# A nanobody against an RpiR-type helix-turn-helix domain

A lysine stands out on the helical surface of this target, an HTH rpiR-type domain-containing protein from Tetragenococcus. In the starting model, its positive charge meets acidic side chains from the binder, a 124-residue nanobody. Every structure and binding outcome described here comes from computational prediction rather than measurement.

Target sequence: MRLEERINQVDSFSNTEYVLLEYLISSKSKVINMQAAELAKHTFTSPASVTRLSQKLGFSGFNEFKFVFKTRSE

Starting nanobody sequence: DVQLVESGGGLVQPGGSLRLSCAYSGSVSGINEVDWYRQAPGKERELVAGIYYAVLKGADSTNYADSVKGRFTISRDSAKNTVYLQMNSLKPEDTAVYYCNAFDDSYRGGKNYWGQGTQVTVSS

Numbering runs sequentially along each chain, without an antibody scheme. The lysine is target Lys30, and the nanobody's CDR1 loop reaches both it and target Tyr23. CDR2 lies against target Glu22, Ile25 and Ser26, CDR3 sits by target Ser29, and the framework covers target His42 and Phe44.

Each candidate is made from the parent sequence, meaning the best design so far, and compared with it. Residues belong to the binder unless marked as the target's.

## CDR2 and its neighbours in CDR1

The first candidate carries Leu56Ile. In CDR2, Leu56 rests against target Glu22 and Ile25, and its backbone hydrogen-bonds to that glutamate. On a quick pass, the mutation seems neutral for predicted binding. Isoleucine makes the same contacts, as is reasonable for a hydrophobic side chain of equal size. The parent keeps leucine.

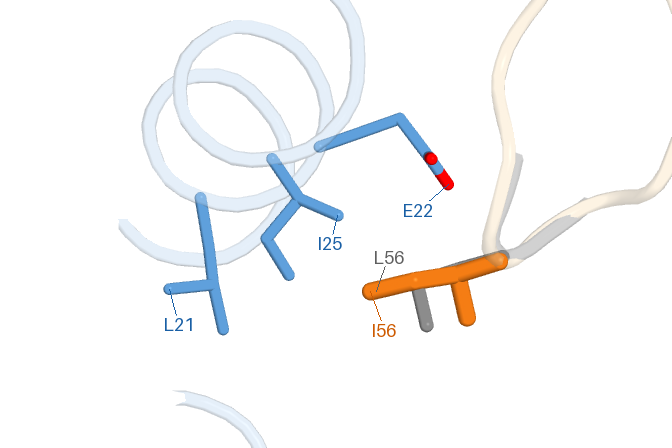
Leu56Ile beside target Leu21, Glu22 and Ile25, with the old side chain in gray, the new one in orange and target residues in blue. Throughout, dashed lines are the polar contacts of just the one model drawn; only those that persist from model to model count as bonds in the text.

Tyr53Arg changes a CDR2 residue that only grazes target Ser26. The prediction flags it as possibly making no difference to affinity. Arginine is just as peripheral, which probably explains why a new charge matters so little, and it is not retained.

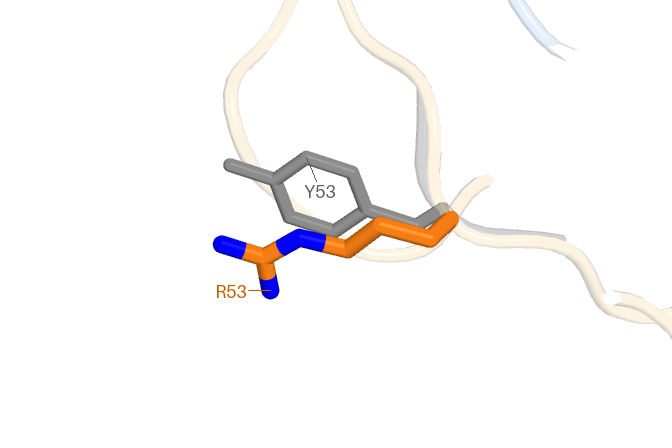
Tyr53Arg, with no target residue near enough to be drawn.

Asp35Asn and Leu56Lys come together. Asp35 in CDR1 forms a salt bridge with target Lys30, while Leu56 lies on target Glu22 and Ile25. With both in place, the binder is predicted to fall far short of the parent sequence, and it has no reliable placement on the target. Asparagine gives up the charge facing the target lysine, and Lys56 puts a charge beside a hydrophobic side chain. Either could be responsible.

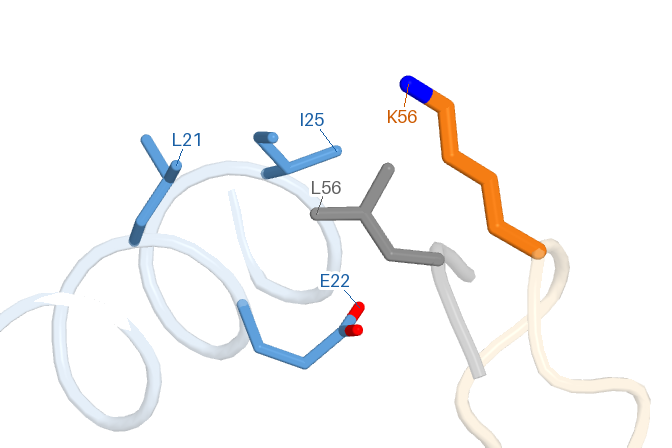
Leu56Lys, laid onto the parent's pose, near target Leu21, Glu22 and Ile25.

Tyr53Ala removes the ring that brushes target Ser26. It appears inconsequential for modelled binding. Alanine keeps the same faint contact, suggesting that the ring contributes little to the interface. The parent is unchanged.

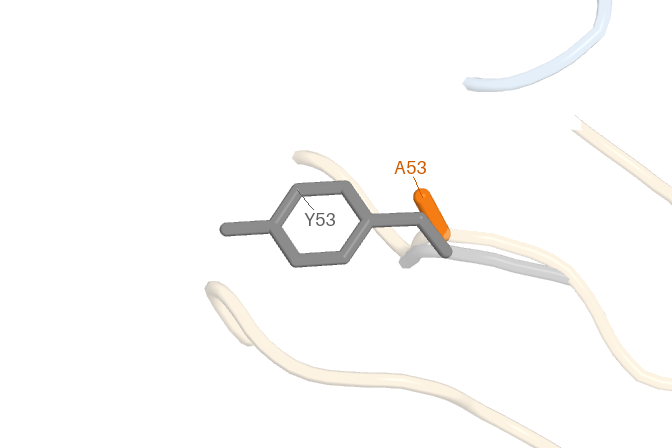
Tyr53Ala, with no target residue within drawing distance.

Lys57Leu alters a CDR2 residue that hydrogen-bonds to target Glu22 through its backbone. At first look, predicted binding seems about the same. The backbone bond survives, plausibly because it needs no particular side chain. Elsewhere, Phe103 loses contact with target Ser29 and Arg108 loses its salt bridge to target Glu74, at no evident cost. Lysine stays.

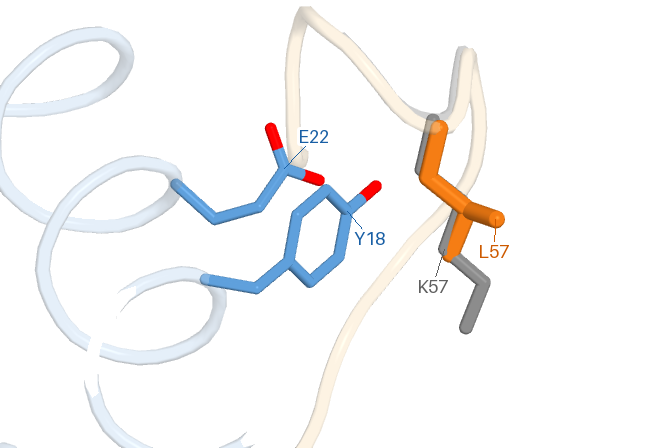
Lys57Leu beside target Tyr18 and Glu22.

## CDR1 and CDR3 around target Ser29 and Lys30

The next candidate pairs Glu33Thr with Asn112Arg. Glu33 in CDR1 lies against target Tyr23, hydrogen-bonds to it and forms a salt bridge with target Lys30, which Asn112 in CDR3 scarcely reaches. The flag here is a possible large loss of predicted affinity, and the model settles on no convincing complex. Threonine is probably too short to replace glutamate and lacks its charge, but the added arginine could also repel the target lysine.

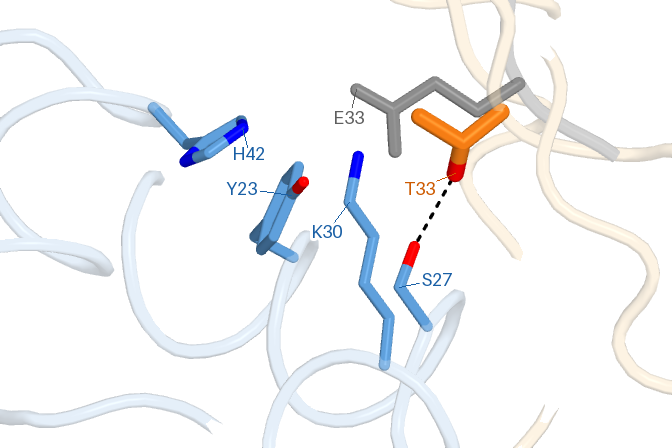
Glu33Thr among target Tyr23, Ser27, Lys30 and His42.

Asp105Thr and Tyr107Ser both lie in CDR3, where Asp105 hydrogen-bonds to target Ser29 and Tyr107 skims the same residue. With these mutations, the binder is predicted to roughly match the parent sequence. Thr105 makes only a glancing contact and Ser107 has no consistent partner, so the original hydrogen bond seems dispensable. Neither mutation is kept.

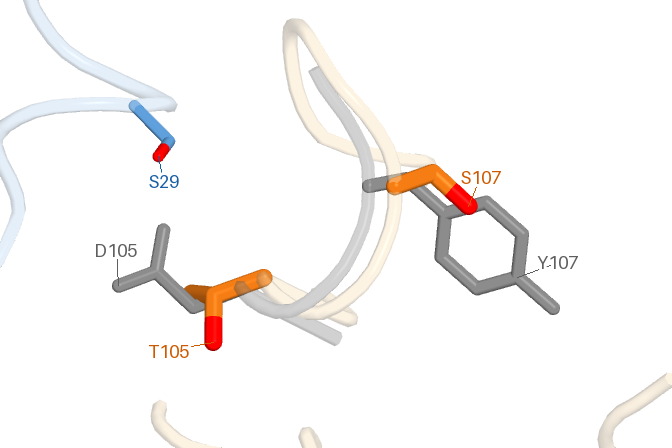
Asp105Thr and Tyr107Ser near target Ser29.

Phe103Asp replaces a CDR3 ring that leans on target Ser29 and Lys30 with a small acid. It appears beneficial to predicted binding, and this candidate becomes the parent sequence.

Asp103 still touches target Lys30. Its negative charge may suit that neighbour, although no salt bridge is modelled between them. The surroundings adjust too: the backbones of Asp105 and Gly109 now hydrogen-bond to target Ser29, Gly109 lets go of target Asn33, and framework Leu47 reaches target Lys41. The gain may therefore reflect how the loop settles as well as its charge.

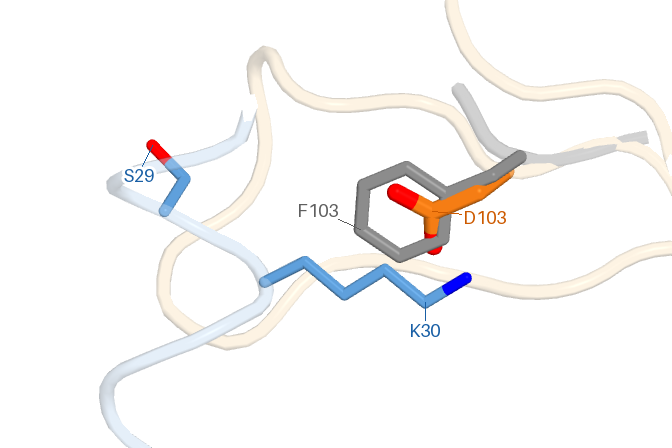
Phe103Asp beside target Ser29 and Lys30.

Glu33Ile and Asp103Tyr follow. In this parent, Glu33 hydrogen-bonds to target Tyr23 and His42 and pairs with target Lys30, against which Asp103 rests. A quick pass predicts that the combination badly hurts binding, leaving no dependable pose. Removing both acids near the target lysine is a plausible cause, though the effects of the two mutations cannot be separated.

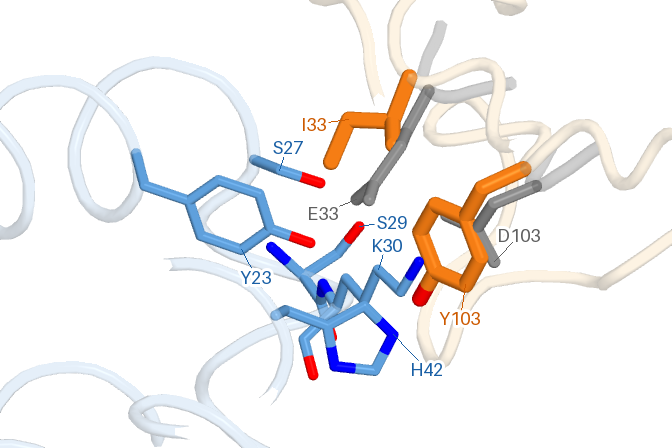
Glu33Ile and Asp103Tyr with target Tyr23, Ser27, Ser29, Lys30 and His42.

## The loops along target Glu22 to Ser29

Tyr53Phe comes with Asp105Tyr. Tyr53 is at the fringe of target Ser26, and the backbone of Asp105 bonds to target Ser29. The prediction flags a possible steep drop in affinity, and the binder's position is uncertain. Since position 53 accepts arginine and alanine in the earlier parent, suspicion leans toward Tyr105, whose ring may crowd the target. Neither mutation is tested alone.

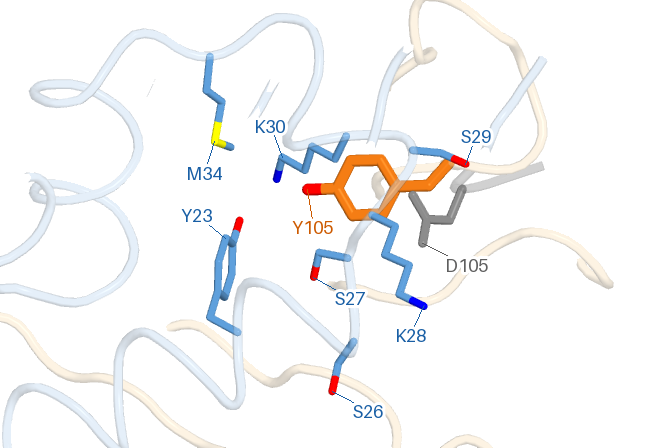
Asp105Tyr, laid onto the parent's pose, with nearby target residues including Ser27, Lys28, Ser29 and Lys30.

Glu33Asp shortens the acid that reaches target Tyr23, Lys30 and His42. Its companion, Tyr52Pro, replaces a CDR2 ring that spans target Glu22, Tyr23 and Ser26 and hydrogen-bonds to the backbone of target Tyr23. With both in place, the binder is expected to underperform the parent sequence by a wide margin. No trustworthy arrangement emerges. Aspartate may lack the necessary reach, while proline removes a broad contact surface and may distort the backbone.

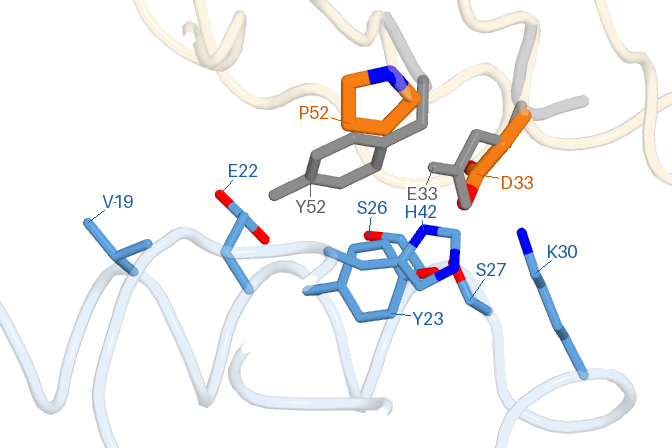
Tyr52Pro and Glu33Asp, laid onto the parent's pose, with target residues including Glu22, Tyr23, Ser26, Lys30 and His42.

Leu56Thr and Asp105Glu change separate loops. Leu56 touches target Glu22 and bonds to it through the backbone, while the backbone of Asp105 bonds to target Ser29. The pair appears beneficial to computed binding, and both mutations enter the parent sequence.

Thr56 hydrogen-bonds to target Glu22 and rests on target Ile25. Tyr52 and framework Ser61 also gain hydrogen bonds to that glutamate, and Lys57 settles against it. Glu105 keeps its backbone bond, lies along target Ser27 and Ser29, and hydrogen-bonds to the backbone of target Lys28, Ser29 and Lys30. Carboxylates are good partners for exposed backbone amides, and glutamate's extra carbon may bring these within reach. Either loop, or both, could supply the gain.

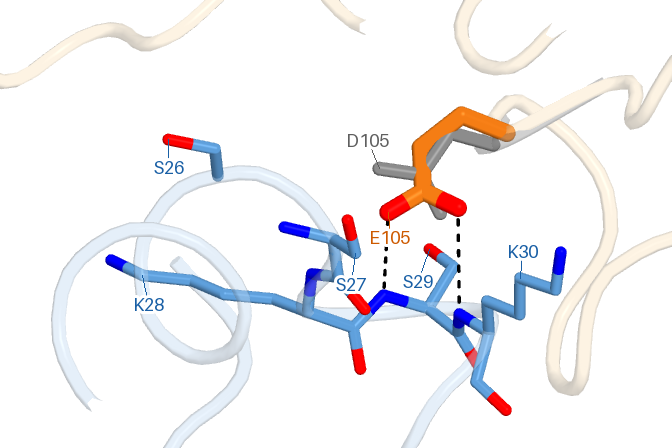
Asp105Glu beside the target stretch from Ser26 to Lys30.

## CDR2 at target Glu22 and the flank of CDR3

Thr56Ile is combined with Asn112Gln. Thr56 contacts target Glu22 and Ile25, whereas Asn112 hardly meets target Lys30. On a quick pass, the pair seems binding-neutral in the prediction and is not carried forward.

Ile56 lies against both of threonine's partners, and Gln112 remains marginal. Target Glu22 trades its hydrogen bonds with Tyr52 and Ser61 for bonds to the backbone of Val55, Ile56 and Lys57, while Asp35 regains a salt bridge to target Lys30. These exchanges may roughly cancel.

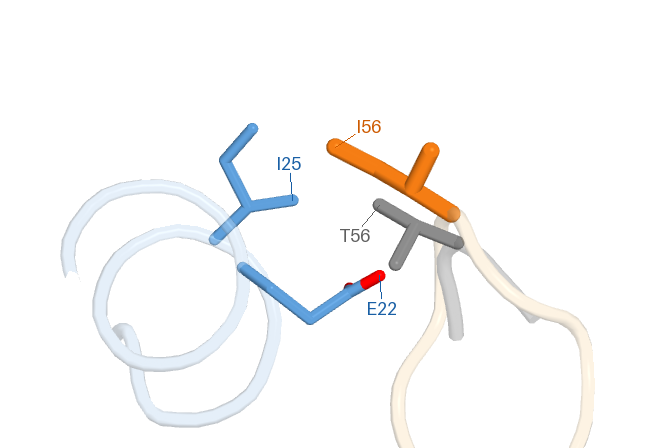
Thr56Ile beside target Glu22 and Ile25.

Arg108Tyr changes a CDR3 residue that now rests on target Ile32. It is flagged as possibly having no effect on predicted affinity. Tyrosine covers the same residue, suggesting that either a ring or arginine's carbon chain serves here. The salt bridge from Asp35 to target Lys30 again appears without a clear benefit, and the parent keeps arginine.

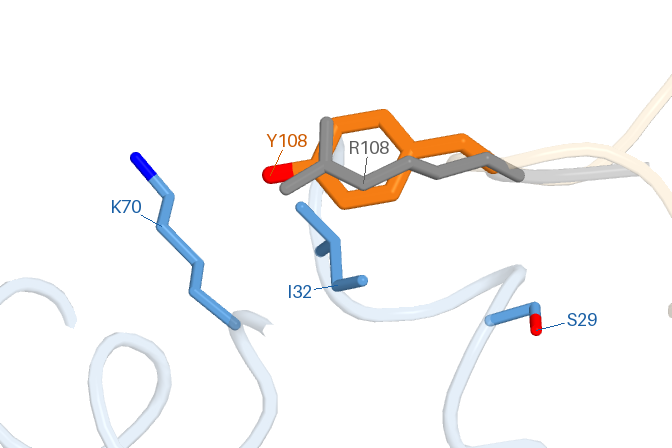
Arg108Tyr with target Ser29, Ile32 and Lys70.

Ala54Ser and Thr56Ile both sit in CDR2. Ala54 touches target Glu22, while Thr56 hydrogen-bonds to it and contacts target Ile25. With these in place, the binder is predicted to outperform the parent sequence, and both are carried forward.

Ser54 adds a hydrogen bond to target Glu22, Ile56 lies against that glutamate, and Lys57 forms a salt bridge with it. Glu105 also gains contact with target Lys30. A small hydroxyl donor beside a carboxylate is an attractive explanation, especially as Thr56Ile brings no gain alongside Asn112Gln. Still, no candidate isolates the serine, and the two mutations may cooperate.

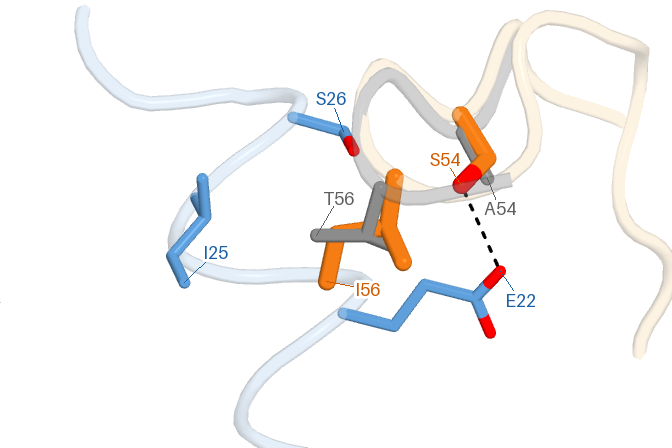
Thr56Ile and Ala54Ser beside target Glu22, Ile25 and Ser26.

## Target Tyr23 and the CDR3 backbone

Glu33Ile is now paired with Gly109Gln. Glu33 engages target Tyr23, Lys30 and His42, and Gly109 makes a backbone-to-backbone hydrogen bond with target Ser29. The combination appears strongly detrimental to predicted binding, with no well-defined complex. Isoleucine cannot reproduce glutamate's polar interactions, and glutamine may disfavor a loop shape open to glycine. Either change could account for the loss.

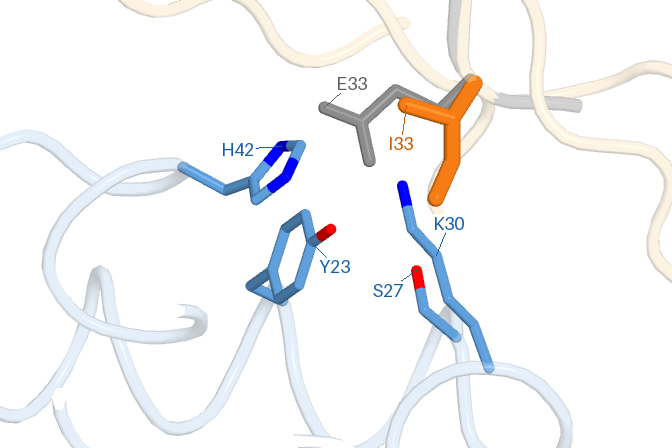
Glu33Ile, laid onto the parent's pose, among target Tyr23, Ser27, Lys30 and His42.

Tyr52Arg comes with Gly109Ser. Tyr52 lies across target Glu22, Tyr23 and Ser26, hydrogen-bonding to the glutamate and the target backbone, while Gly109 bonds to target Ser29. At first look, the pair seems to hurt predicted binding severely, and the model cannot place the binder with confidence. Arginine might complement the glutamate's charge, but it is probably a poor substitute for the ring's shape. Losing glycine's flexibility is also a possible cause.

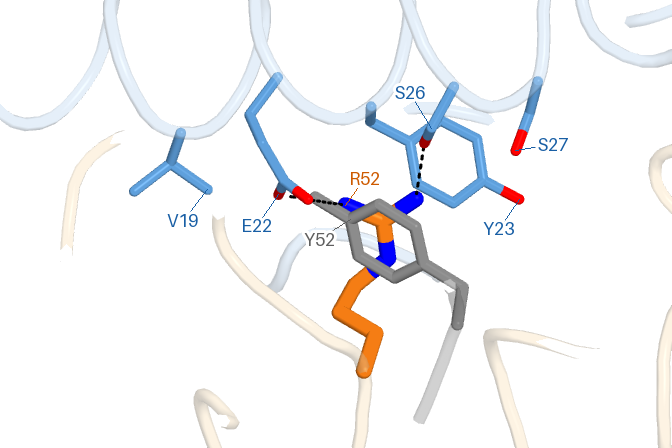
Tyr52Arg near target Val19, Glu22, Tyr23, Ser26 and Ser27.

## The whole interface

The best design overall carries Ala54Ser, Leu56Ile, Phe103Asp and Asp105Glu. It is predicted to bind far better than the starting nanobody, with moderate confidence in the modelled interface.

Final nanobody sequence: DVQLVESGGGLVQPGGSLRLSCAYSGSVSGINEVDWYRQAPGKERELVAGIYYSVIKGADSTNYADSVKGRFTISRDSAKNTVYLQMNSLKPEDTAVYYCNADDESYRGGKNYWGQGTQVTVSS

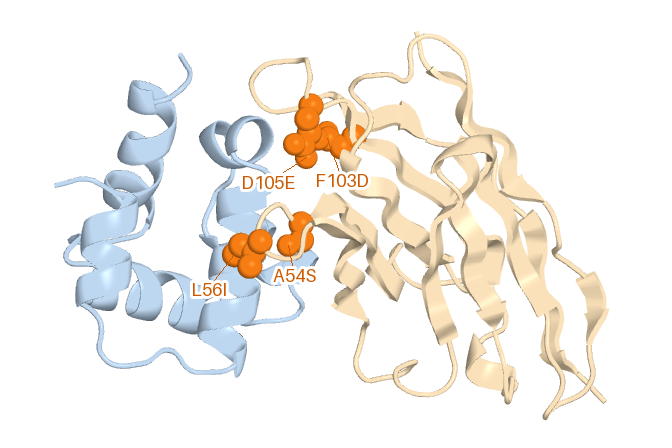
The whole final complex, with the target in pale blue, the binder in pale orange and side chains that differ from the start as orange spheres.

The predictions favor a binder that brings acidic side chains to the region around target Lys30. Glu33 links that lysine with target Tyr23 and His42, a small acid does better than phenylalanine at 103, and glutamate at 105 reaches along the neighbouring target chain. Around target Glu22, they favor hydrogen-bond donors at Tyr52, Ser54 and Ser61, flanked by the uncharged Val55 and Ile56. Lys57 adds a salt bridge there, although leucine serves about as well in the starting design. The Gly109 backbone holds CDR3 against target Ser29, while framework Leu47, Asn63 and Ala65 cover target Phe44 and remain untested.

Positions 53, 107 and 108 look tolerant of the substitutions tried. The predictions argue against replacing Glu33, Tyr52 or Gly109, putting a bulky ring at 105, or combining a neutral residue at 35 with lysine at 56. Each of these warnings comes from paired mutations, and the most consistent concerns Glu33: every candidate that changes it is predicted to bind far worse.